Our target is a toxin of the MqsR family, from a type II toxin-antitoxin system in Pseudomonadota: MPVKRTPHHDLKAIQAKFADVDTLEITSKAARDAQKIGYSLEDIVDVVQALEPGDFIKSETAHNPPNHRLWHDTYNIPCDGLWLYLKFAGETLIDVVLTSFKEV

Our starting binder was this antibody Fv: VH: QVQLVQSGAEVKKPGSSVKVSCKASGYNFSSSRISWVRQAPGQGLEYLGYILVYSGYANYNDKFKGRVTITADKSTSTAYMELSSLRSEDTAVYYCARRIAFPDKGPGGVWGQGTMVTVSS VL: DVVMTQSPLSLPVTLGQPASISCRSSQSLQRNGSNNYLYWFQQRPGQSPRRLIYKASNRVSGVPDRFSGSGSGTDFTLKISRVEAEDVGVYYCMQDLQTPLTFGQGTKLEIK

Co-folded model of the target and the binder:
């Protein structure tokens, strides 16, 4: 499965797309996982806006089922003593969604 | 507007306990976290721990583990920090905060106004 | 625990002159070769702390551009290019690489 060390989805473009709660595209599971660790939708937007290129971990195509066009961009960022795992998944920026928001 | 309002100053004897409240307003308290920090007179800041309000899970700085208890009441949007077996070195201003390091949309995180706890014989 | 050491602890400054505060950590705060999880706070007299700089060099929204942060690894600096009367207070560095969060001792900035 392809894995790369640079983001597939432009981070600044993701940040512009997800600039507020009304424009945030997030799965129900990611939102529930975030709530369990104390992050409301507004908090999630704030974390996304605070991401920097150095928080990037990896980009890889989907594994289950395999999809060469569906890219998962993974970020890690600390927030007040809690390391967060964020994943953005999509074929293009138009359909990108925050699919993971949890403790590392 | 987001606010954290803390309970008033307290004077305590060594060996007793203190419970400081932190009432939140202007946001969804039930799915938030509250951190606690203290500041002894003329000293730096010291981290106590946090609570995840949704689950009630609390995490503590090991230095205070066994003496500190952090809780929350969703129905009153209030977090509490209780410190037991008080000593004179526990004299400090105690702060609650929604965010410490991480930026929100405003110029900084939201902190309570502080609660002075004085421990003296 | 990561020990954070600030210098100087007291910093008298003439209005309009620059000020510089050093922060050293007992271990590297750098991760992935680039990010430094070092934060700066200002506490004005009688107020709770407020954030100034996150991740070593990024100004928090609403912080005047006379404040800047720099450094990496174990050595970090907060600079104020031209001190104003409203800058009086105590400045703290803090690390958020590992729990517990730890702060420097503070640097008291005063107008002389």
């Amino acid at each position: 499965m392809p894995v790369k060390r640079t983001p597939h989805h432009d981070l600044k473009a993701i940040q512009a797309k997800f600039a507020d709660v009304d424009t945030l595209e997030i799965t129900s599971k990611a939102a529930r996982d975030a709530q369990k660790i104390g992050y409301s939708l507004e908090d999630i937007v704030d974390v996304v806006q605070a991401l920097e290129p150095g928080d990037f971990i990896k980009s890889e195509t989907a594994h289950n089922p395999p999809n060469h066009r569906l890219w998962h961009d993974t970020y890690n960022i600390p927030c007040d003593g809690l390391w967060l795992y964020l994943k953005f998944a999509g074929e293009t920026l138009i359909d990108v969604v925050l699919t993971s928001f949890k403790e590392v | 507007q987001v606010q954290l309002v803390q309970s008033g100053a307290e004077v305590k004897k060594p060996g007793s306990s203190v419970k400081v409240s932190c009432k939140a307003s202007g946001y969804n308290f039930s799915s938030s976290r509250i951190s606690w920090v203290r500041q002894a007179p003329g000293q730096g800041l010291e981290y106590l721990g946090y609570i995840l309000v949704y689950s009630g899970y609390a995490n503590y700085n090991d230095k205070f583990k066994g003496r500190v208890t952090i809780t929350a009441d969703k129905s009153t949007s209030t977090a509490y920090m209780e410190l037991s077996s008080l000593r004179s070195e526990d004299t400090a201003v105690y702060y609650c905060a929604r965010r410490i390091a991480f930026p929100d949309k405003g110029p900084g995180g939201v902190w309570g106004q502080g609660t002075m706890v004085t421990v003296s014989s | 625990d990561v020990v954070m050491t600030q210098s100087p602890l007291s910093l008298p400054v003439t209005l309009g002159q620059p000020a510089s505060i050093s922060c050293r950590s007992s271990q590297s705060l750098q991760r992935n070769g680039s990010n430094n999880y070092l934060y700066w706070f200002q506490q004005r007299p009688g107020q709770s702390p407020r954030r100034l700089i996150y991740k070593a060099s990024n100004r928090v929204s609403g912080v005047p551009d006379r404040f800047s942060g720099s450094g990496s690894g174990t050595d970090f600096t907060l600079k104020i290019s031209r001190v104003e009367a409203e800058d009086v207070g105590v400045y703290y560095c803090m690390q958020d690489l590992q729990t517990p969060l730890t702060f420097g001792q503070g640097t008291k900035l005063e107008i002389k």

Binder residues are labelled heavy or light, all others belong to the target, and numbering runs sequentially along each chain. Every structure and effect on binding here was computed, and none was measured.

At the centre of the site lay the target loop carrying D80 and G81, flanked by P78, C79, L82 and W83. Both antibody chains reached it. To one side, the heavy chain met Q35, K36, I37 and the acidic helix residues D43 and D46. To the other, the light chain met G54 and D55. Each mutant was compared with the baseline, meaning the best design up to that point.

We begin with heavy S31T, which ranked about the same as the start. In CDR-H1, the serine's backbone had hydrogen-bonded to the backbone of target Y39 and S40, while the threonine, with its extra methyl, rested against Q35 instead. The exchange appeared even, and serine stayed.

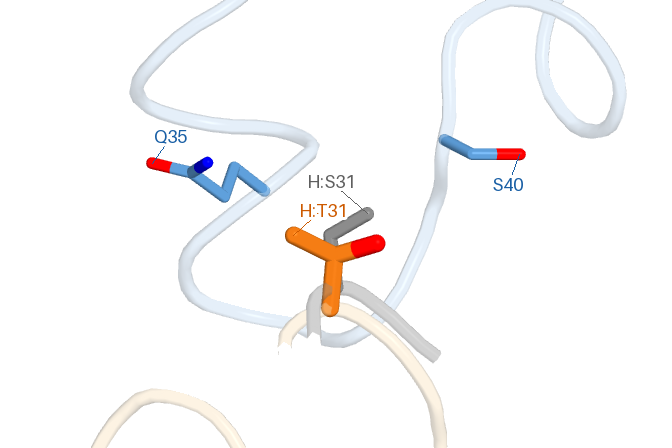
Heavy S31T with target Q35 and S40, the old side chain in gray, the new one in orange and target residues in blue. Throughout, dashed lines are the polar contacts of just the one model drawn; the description keeps to bonds found in a majority of the models.

Heavy I100R ranked far worse. The isoleucine in CDR-H3 had hydrogen-bonded to target D80 through its backbone. With arginine, the complex could not be modelled reliably, so there were no new contacts to interpret.

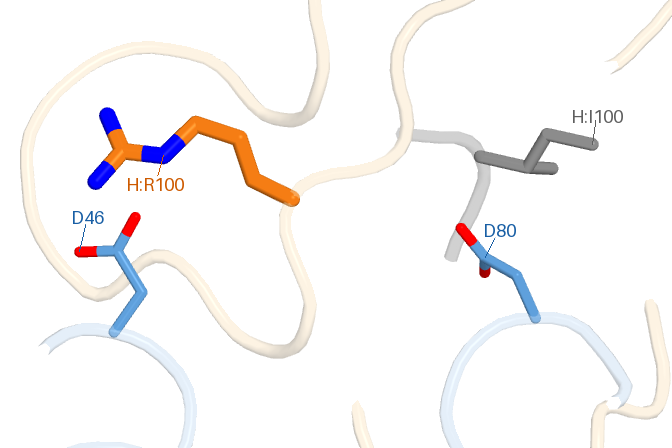
Heavy I100R laid onto the baseline pose, with target D46 and D80.

The opposite charge, heavy I100D, gave a much poorer predicted binder, again with no trustworthy placement. Since both charges failed, we might infer that this position needs an uncharged, probably hydrophobic side chain to hold its backbone toward target D80.

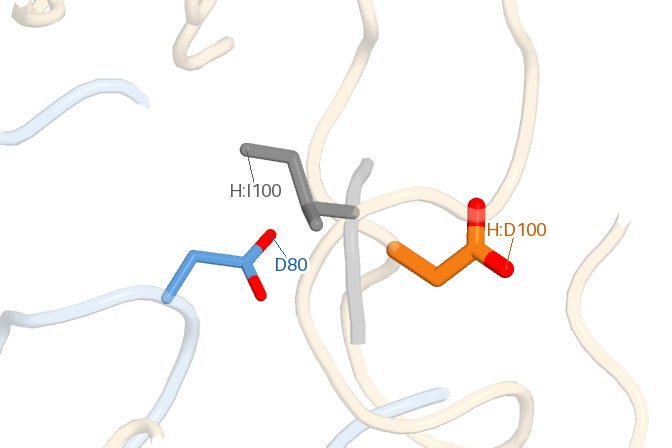
Heavy I100D laid onto the baseline pose, with target D80.

Heavy R99K left predicted binding essentially unchanged. Arginine had formed salt bridges with target D43 and D46, whereas lysine kept only the bridge to D43. A positive charge reaching D43 seemed sufficient, and the baseline kept its arginine.

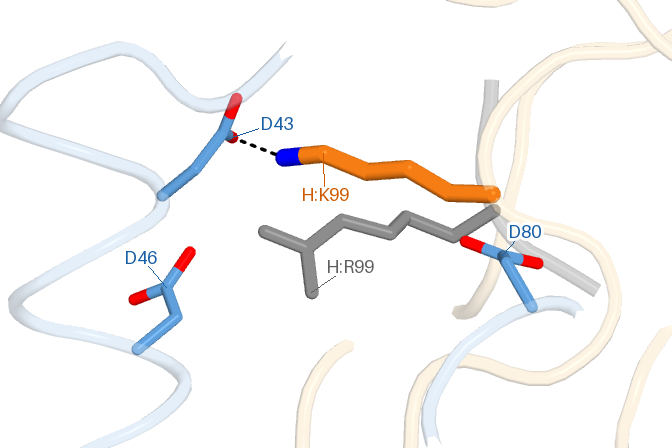
Heavy R99K beside target D43, D46 and D80.

Heavy R33P was predicted to weaken binding. The arginine had hydrogen-bonded to the backbone of target C79 and D80. Proline, which has no hydrogen to donate, only grazed I37, G38 and L82. Heavy R99 traded its salt bridge with target D46 for one with D80, apparently without making up the loss.

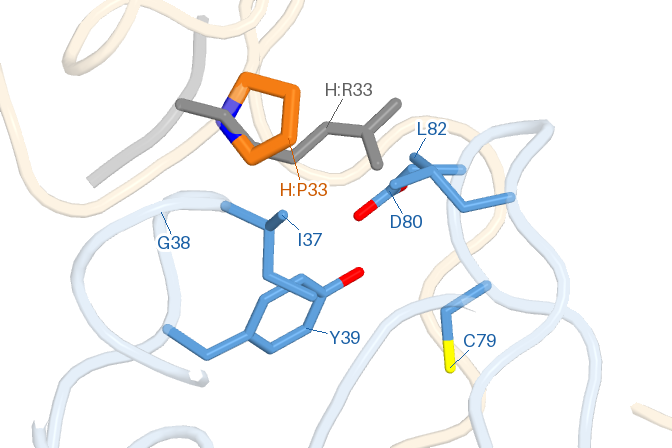
Heavy R33P among target I37, G38, C79, D80 and L82.

With light T99S, predicted affinity hardly moved, and the baseline stood. The threonine in CDR-L3 had just brushed target G81, and the smaller serine made no lasting contact, so there was probably little to lose.

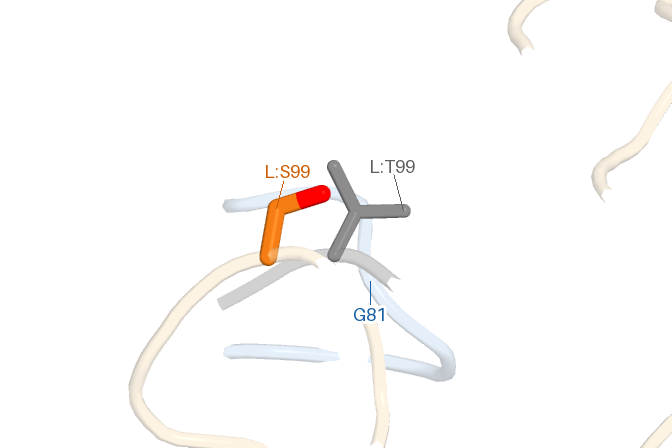
Light T99S near target G81.

Heavy F102H made a poorer predicted binder. Phenylalanine had lain against target V47 and C79, and histidine kept those neighbours and added D46. No lost contact explains the result, but a smaller, more polar ring may suit this hydrophobic patch less well.

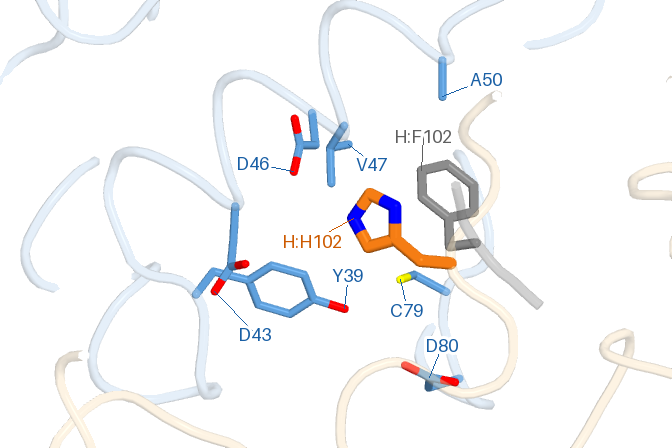
Heavy F102H with target D46, V47, C79 and their neighbours.

Heavy F102Y ranked level with the baseline. Tyrosine still touched target C79, with Y39 replacing V47 as a partner. Taken with the histidine result, this suggested a preference for a six-membered aromatic ring, with room for a hydroxyl. Phenylalanine remained.

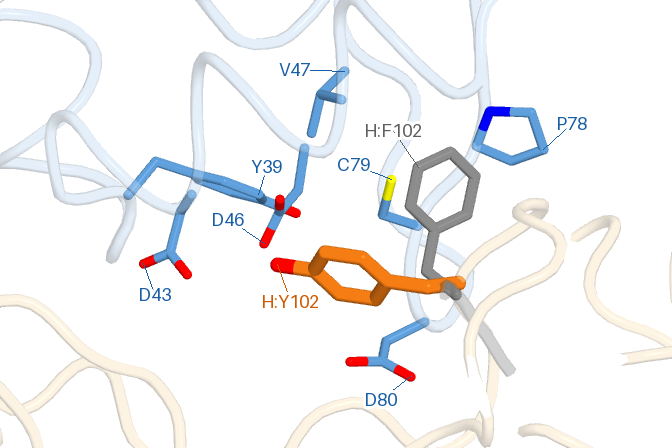
Heavy F102Y with target Y39, V47, C79 and their neighbours.

Light N35S was predicted to strengthen binding. Like asparagine, the serine in CDR-L1 sat against target G54 and hydrogen-bonded to D55, but it also bonded to the D55 backbone. Perhaps the shorter side chain allowed a closer fit. Elsewhere, heavy R33 gained a salt bridge with target D80, while heavy F102 lost touch with C79, so the effect may not have been purely local. This mutant became the baseline.

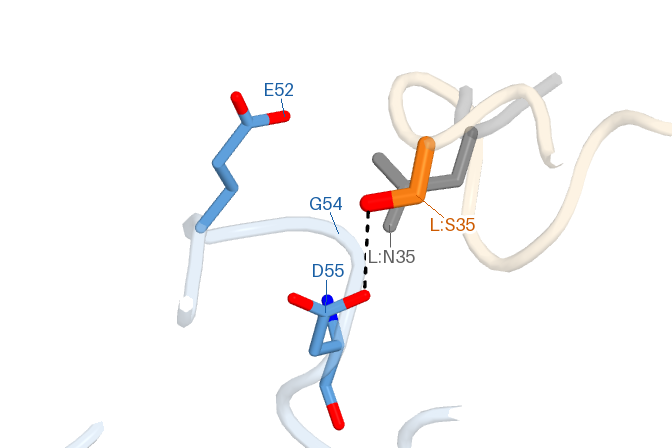
Light N35S beside target E52, G54 and D55.

On that background, light K55R made no appreciable difference to predicted binding. Both side chains bonded to the backbone of target A50 and paired with D55. Arginine added a salt bridge with E52 but left I77, and light S35 lost its hydrogen bonds to target D55. Gains and losses seemingly cancelled, and lysine was retained.

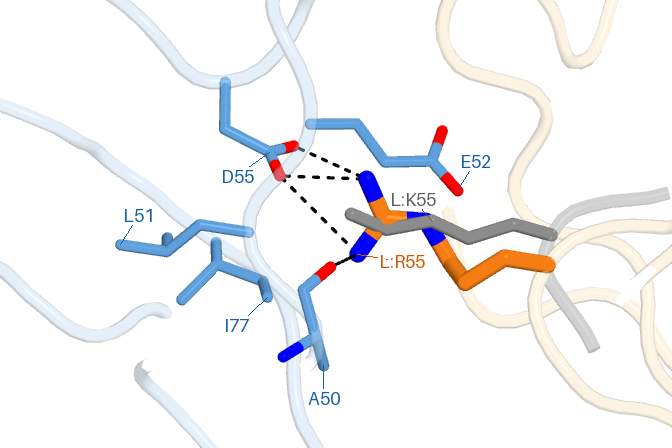
Light K55R with target A50, E52, D55 and I77.

For light D96Y, predicted affinity was far lower. The aspartate in CDR-L3 had hydrogen-bonded to the backbone of target D80 and G81. Tyrosine kept only the contact with P78, and heavy R33 came away from target I37 and Y39. The bulky ring probably could not fit the loop as a short carboxylate did.

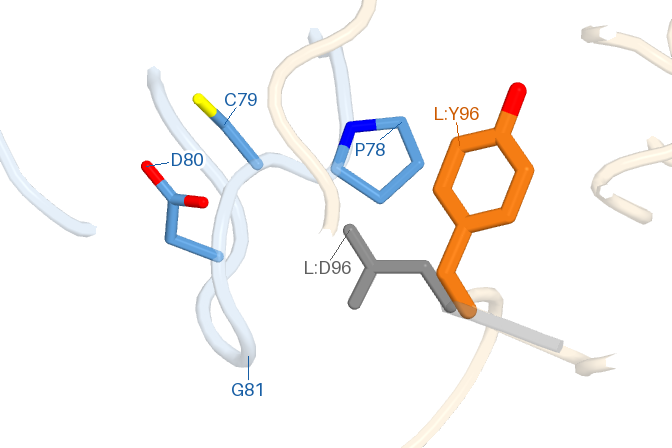
Light D96Y against target P78, C79, D80 and G81.

Light R31H gave a better predicted binder. Arginine had leaned on target W83, and histidine preserved that contact while adding a hydrogen bond to D55. A compact ring with polar nitrogens plausibly suits a spot between an aromatic residue and an acid. Heavy F102 also regained target C79, and the mutation joined light N35S in the baseline.

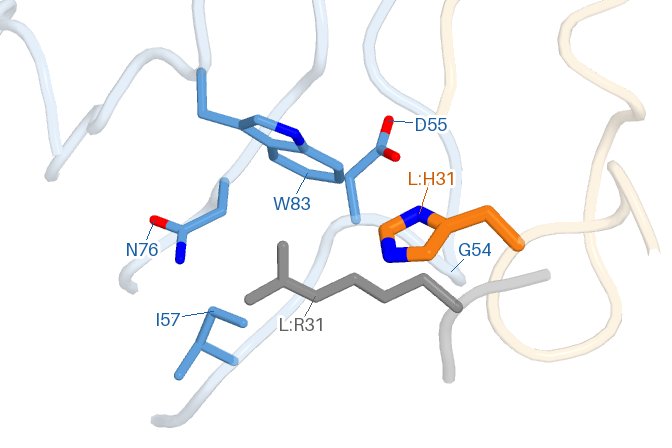
Light R31H with target G54, D55 and W83.

Light D96N ranked worse. The aspartate had sat close to target D80, so removing its charge might have been expected to help. But asparagine held only the backbone of G81, losing that of D80, and light H31 lost its bond to target D55. Engaging the loop backbone apparently outweighed the repulsion, which also fits the tyrosine result.

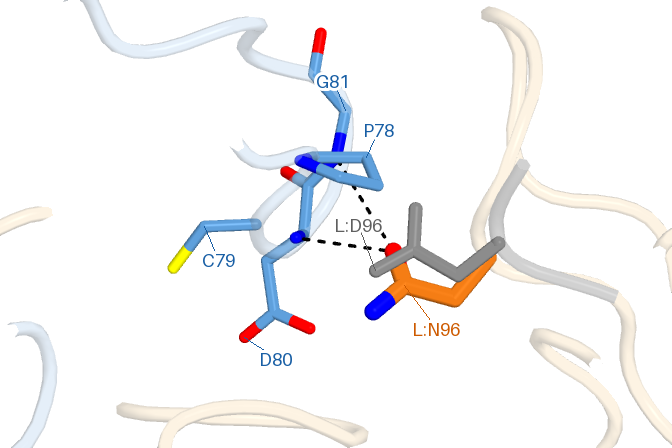
Light D96N against target P78, C79, D80 and G81.

With light L101Y, predicted binding was much weaker. Leucine had nestled against target D80 and G81, and tyrosine did so too while adding hydrogen bonds to their backbone, so its own contacts do not explain the drop. Crowding is a possibility, since light D96 no longer packed against target D80 and light H31 lost its bond to D55.

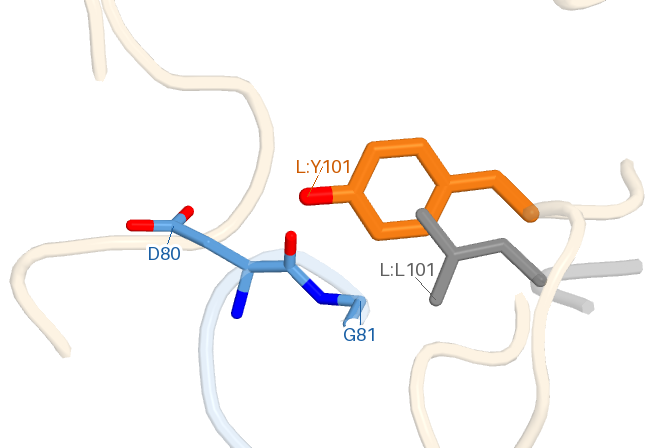
Light L101Y beside target D80 and G81.

Light T99H lowered predicted affinity. Histidine, like threonine, only skimmed target G81. The cost may have been indirect: amid several shifts, light H31 lost its bond to target D55 and light L101 came away from G81.

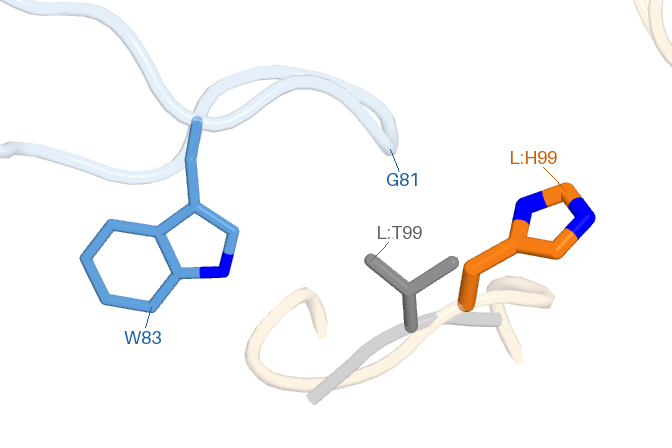
Light T99H near target G81 and W83.

At the same position, light T99P ranked better. Where threonine had hardly reached the target, proline settled against G81 and W83. Neither serine nor histidine had managed that, suggesting that the small, rigid, nonpolar ring fitted this surface and perhaps steadied CDR-L3. It was carried forward with light R31H/N35S.

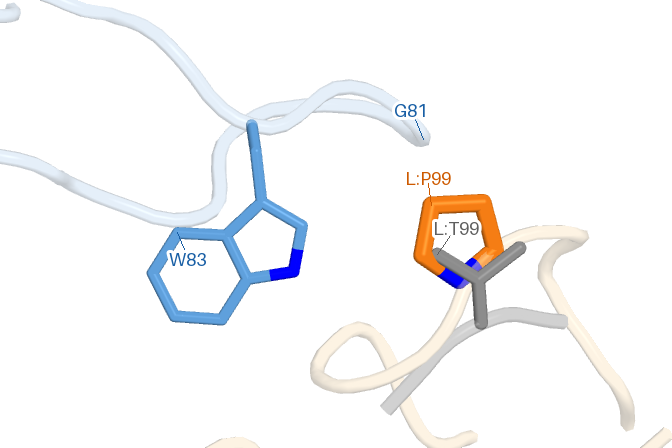
Light T99P near target G81 and W83.

Heavy N28D had no clear effect on predicted binding and was not kept. Neither asparagine nor aspartate at this CDR-H1 position made a persistent contact with the target, which fits the indifference to charge.

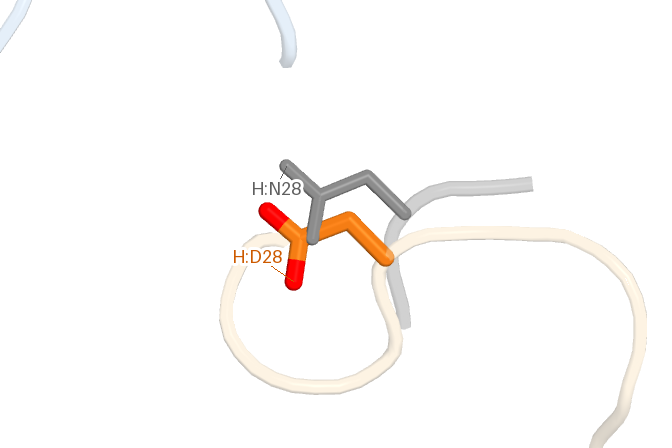
Heavy N28D, with no target residue close enough to draw.

With heavy S55D, predicted binding was stronger, and the mutation entered the baseline. Neither residue at this CDR-H2 position held any steady contact with the target. Elsewhere, light S34 gained contacts with target E52 and G54, while heavy R98, light Y37 and light K55 lost polar contacts. These changes do not explain the gain, and any longer-range effect of the added charge remains conjecture.

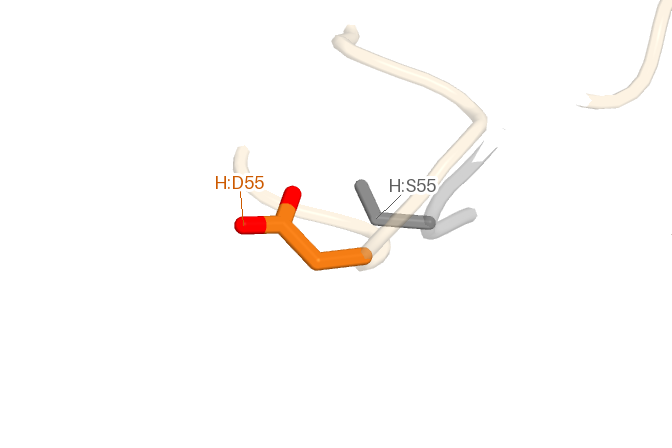
Heavy S55D, with no target residue close enough to draw.

The best design of the series combined heavy S55D with light R31H/N35S/T99P. It ranked far better than the start, and its interface was predicted with confidence. Here is its sequence: VH: QVQLVQSGAEVKKPGSSVKVSCKASGYNFSSSRISWVRQAPGQGLEYLGYILVYDGYANYNDKFKGRVTITADKSTSTAYMELSSLRSEDTAVYYCARRIAFPDKGPGGVWGQGTMVTVSS VL: DVVMTQSPLSLPVTLGQPASISCRSSQSLQHNGSSNYLYWFQQRPGQSPRRLIYKASNRVSGVPDRFSGSGSGTDFTLKISRVEAEDVGVYYCMQDLQPPLTFGQGTKLEIK

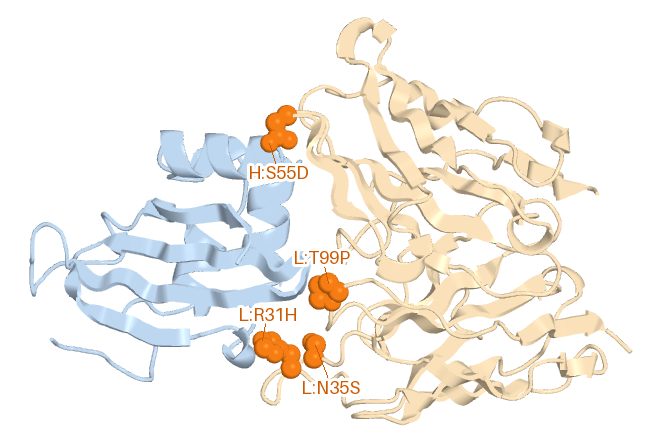
The whole final complex, with the target in pale blue, the binder in pale orange and side chains that differ from the start as orange spheres.

So what does this target want from a binder? Above all, the predictions favor a close fit around its D80 and G81 loop. That means arginine at heavy 33 and aspartate at light 96 to engage the loop backbone, isoleucine at heavy 100 with its own backbone facing D80, and leucine at light 101 alongside G81. Toward the target helix, they favor a positive charge at heavy 99 for D43, and phenylalanine or tyrosine at heavy 102.

Around target G54, D55 and W83, they favor compact side chains: histidine at light 31 to pack and hydrogen-bond, proline at light 99 to pack, and serine at light 35, which in the final model bonded to nearby E52. Aspartate at heavy 55 is favored too, for reasons that remain unclear.

They argue against charge of either sign at heavy 100, tyrosine at light 96 or 101, asparagine at light 96, proline at heavy 33, and histidine at heavy 102 or light 99. Near the central loop, neither an added hydrogen bond nor a removed like charge was enough to make a better predicted binder.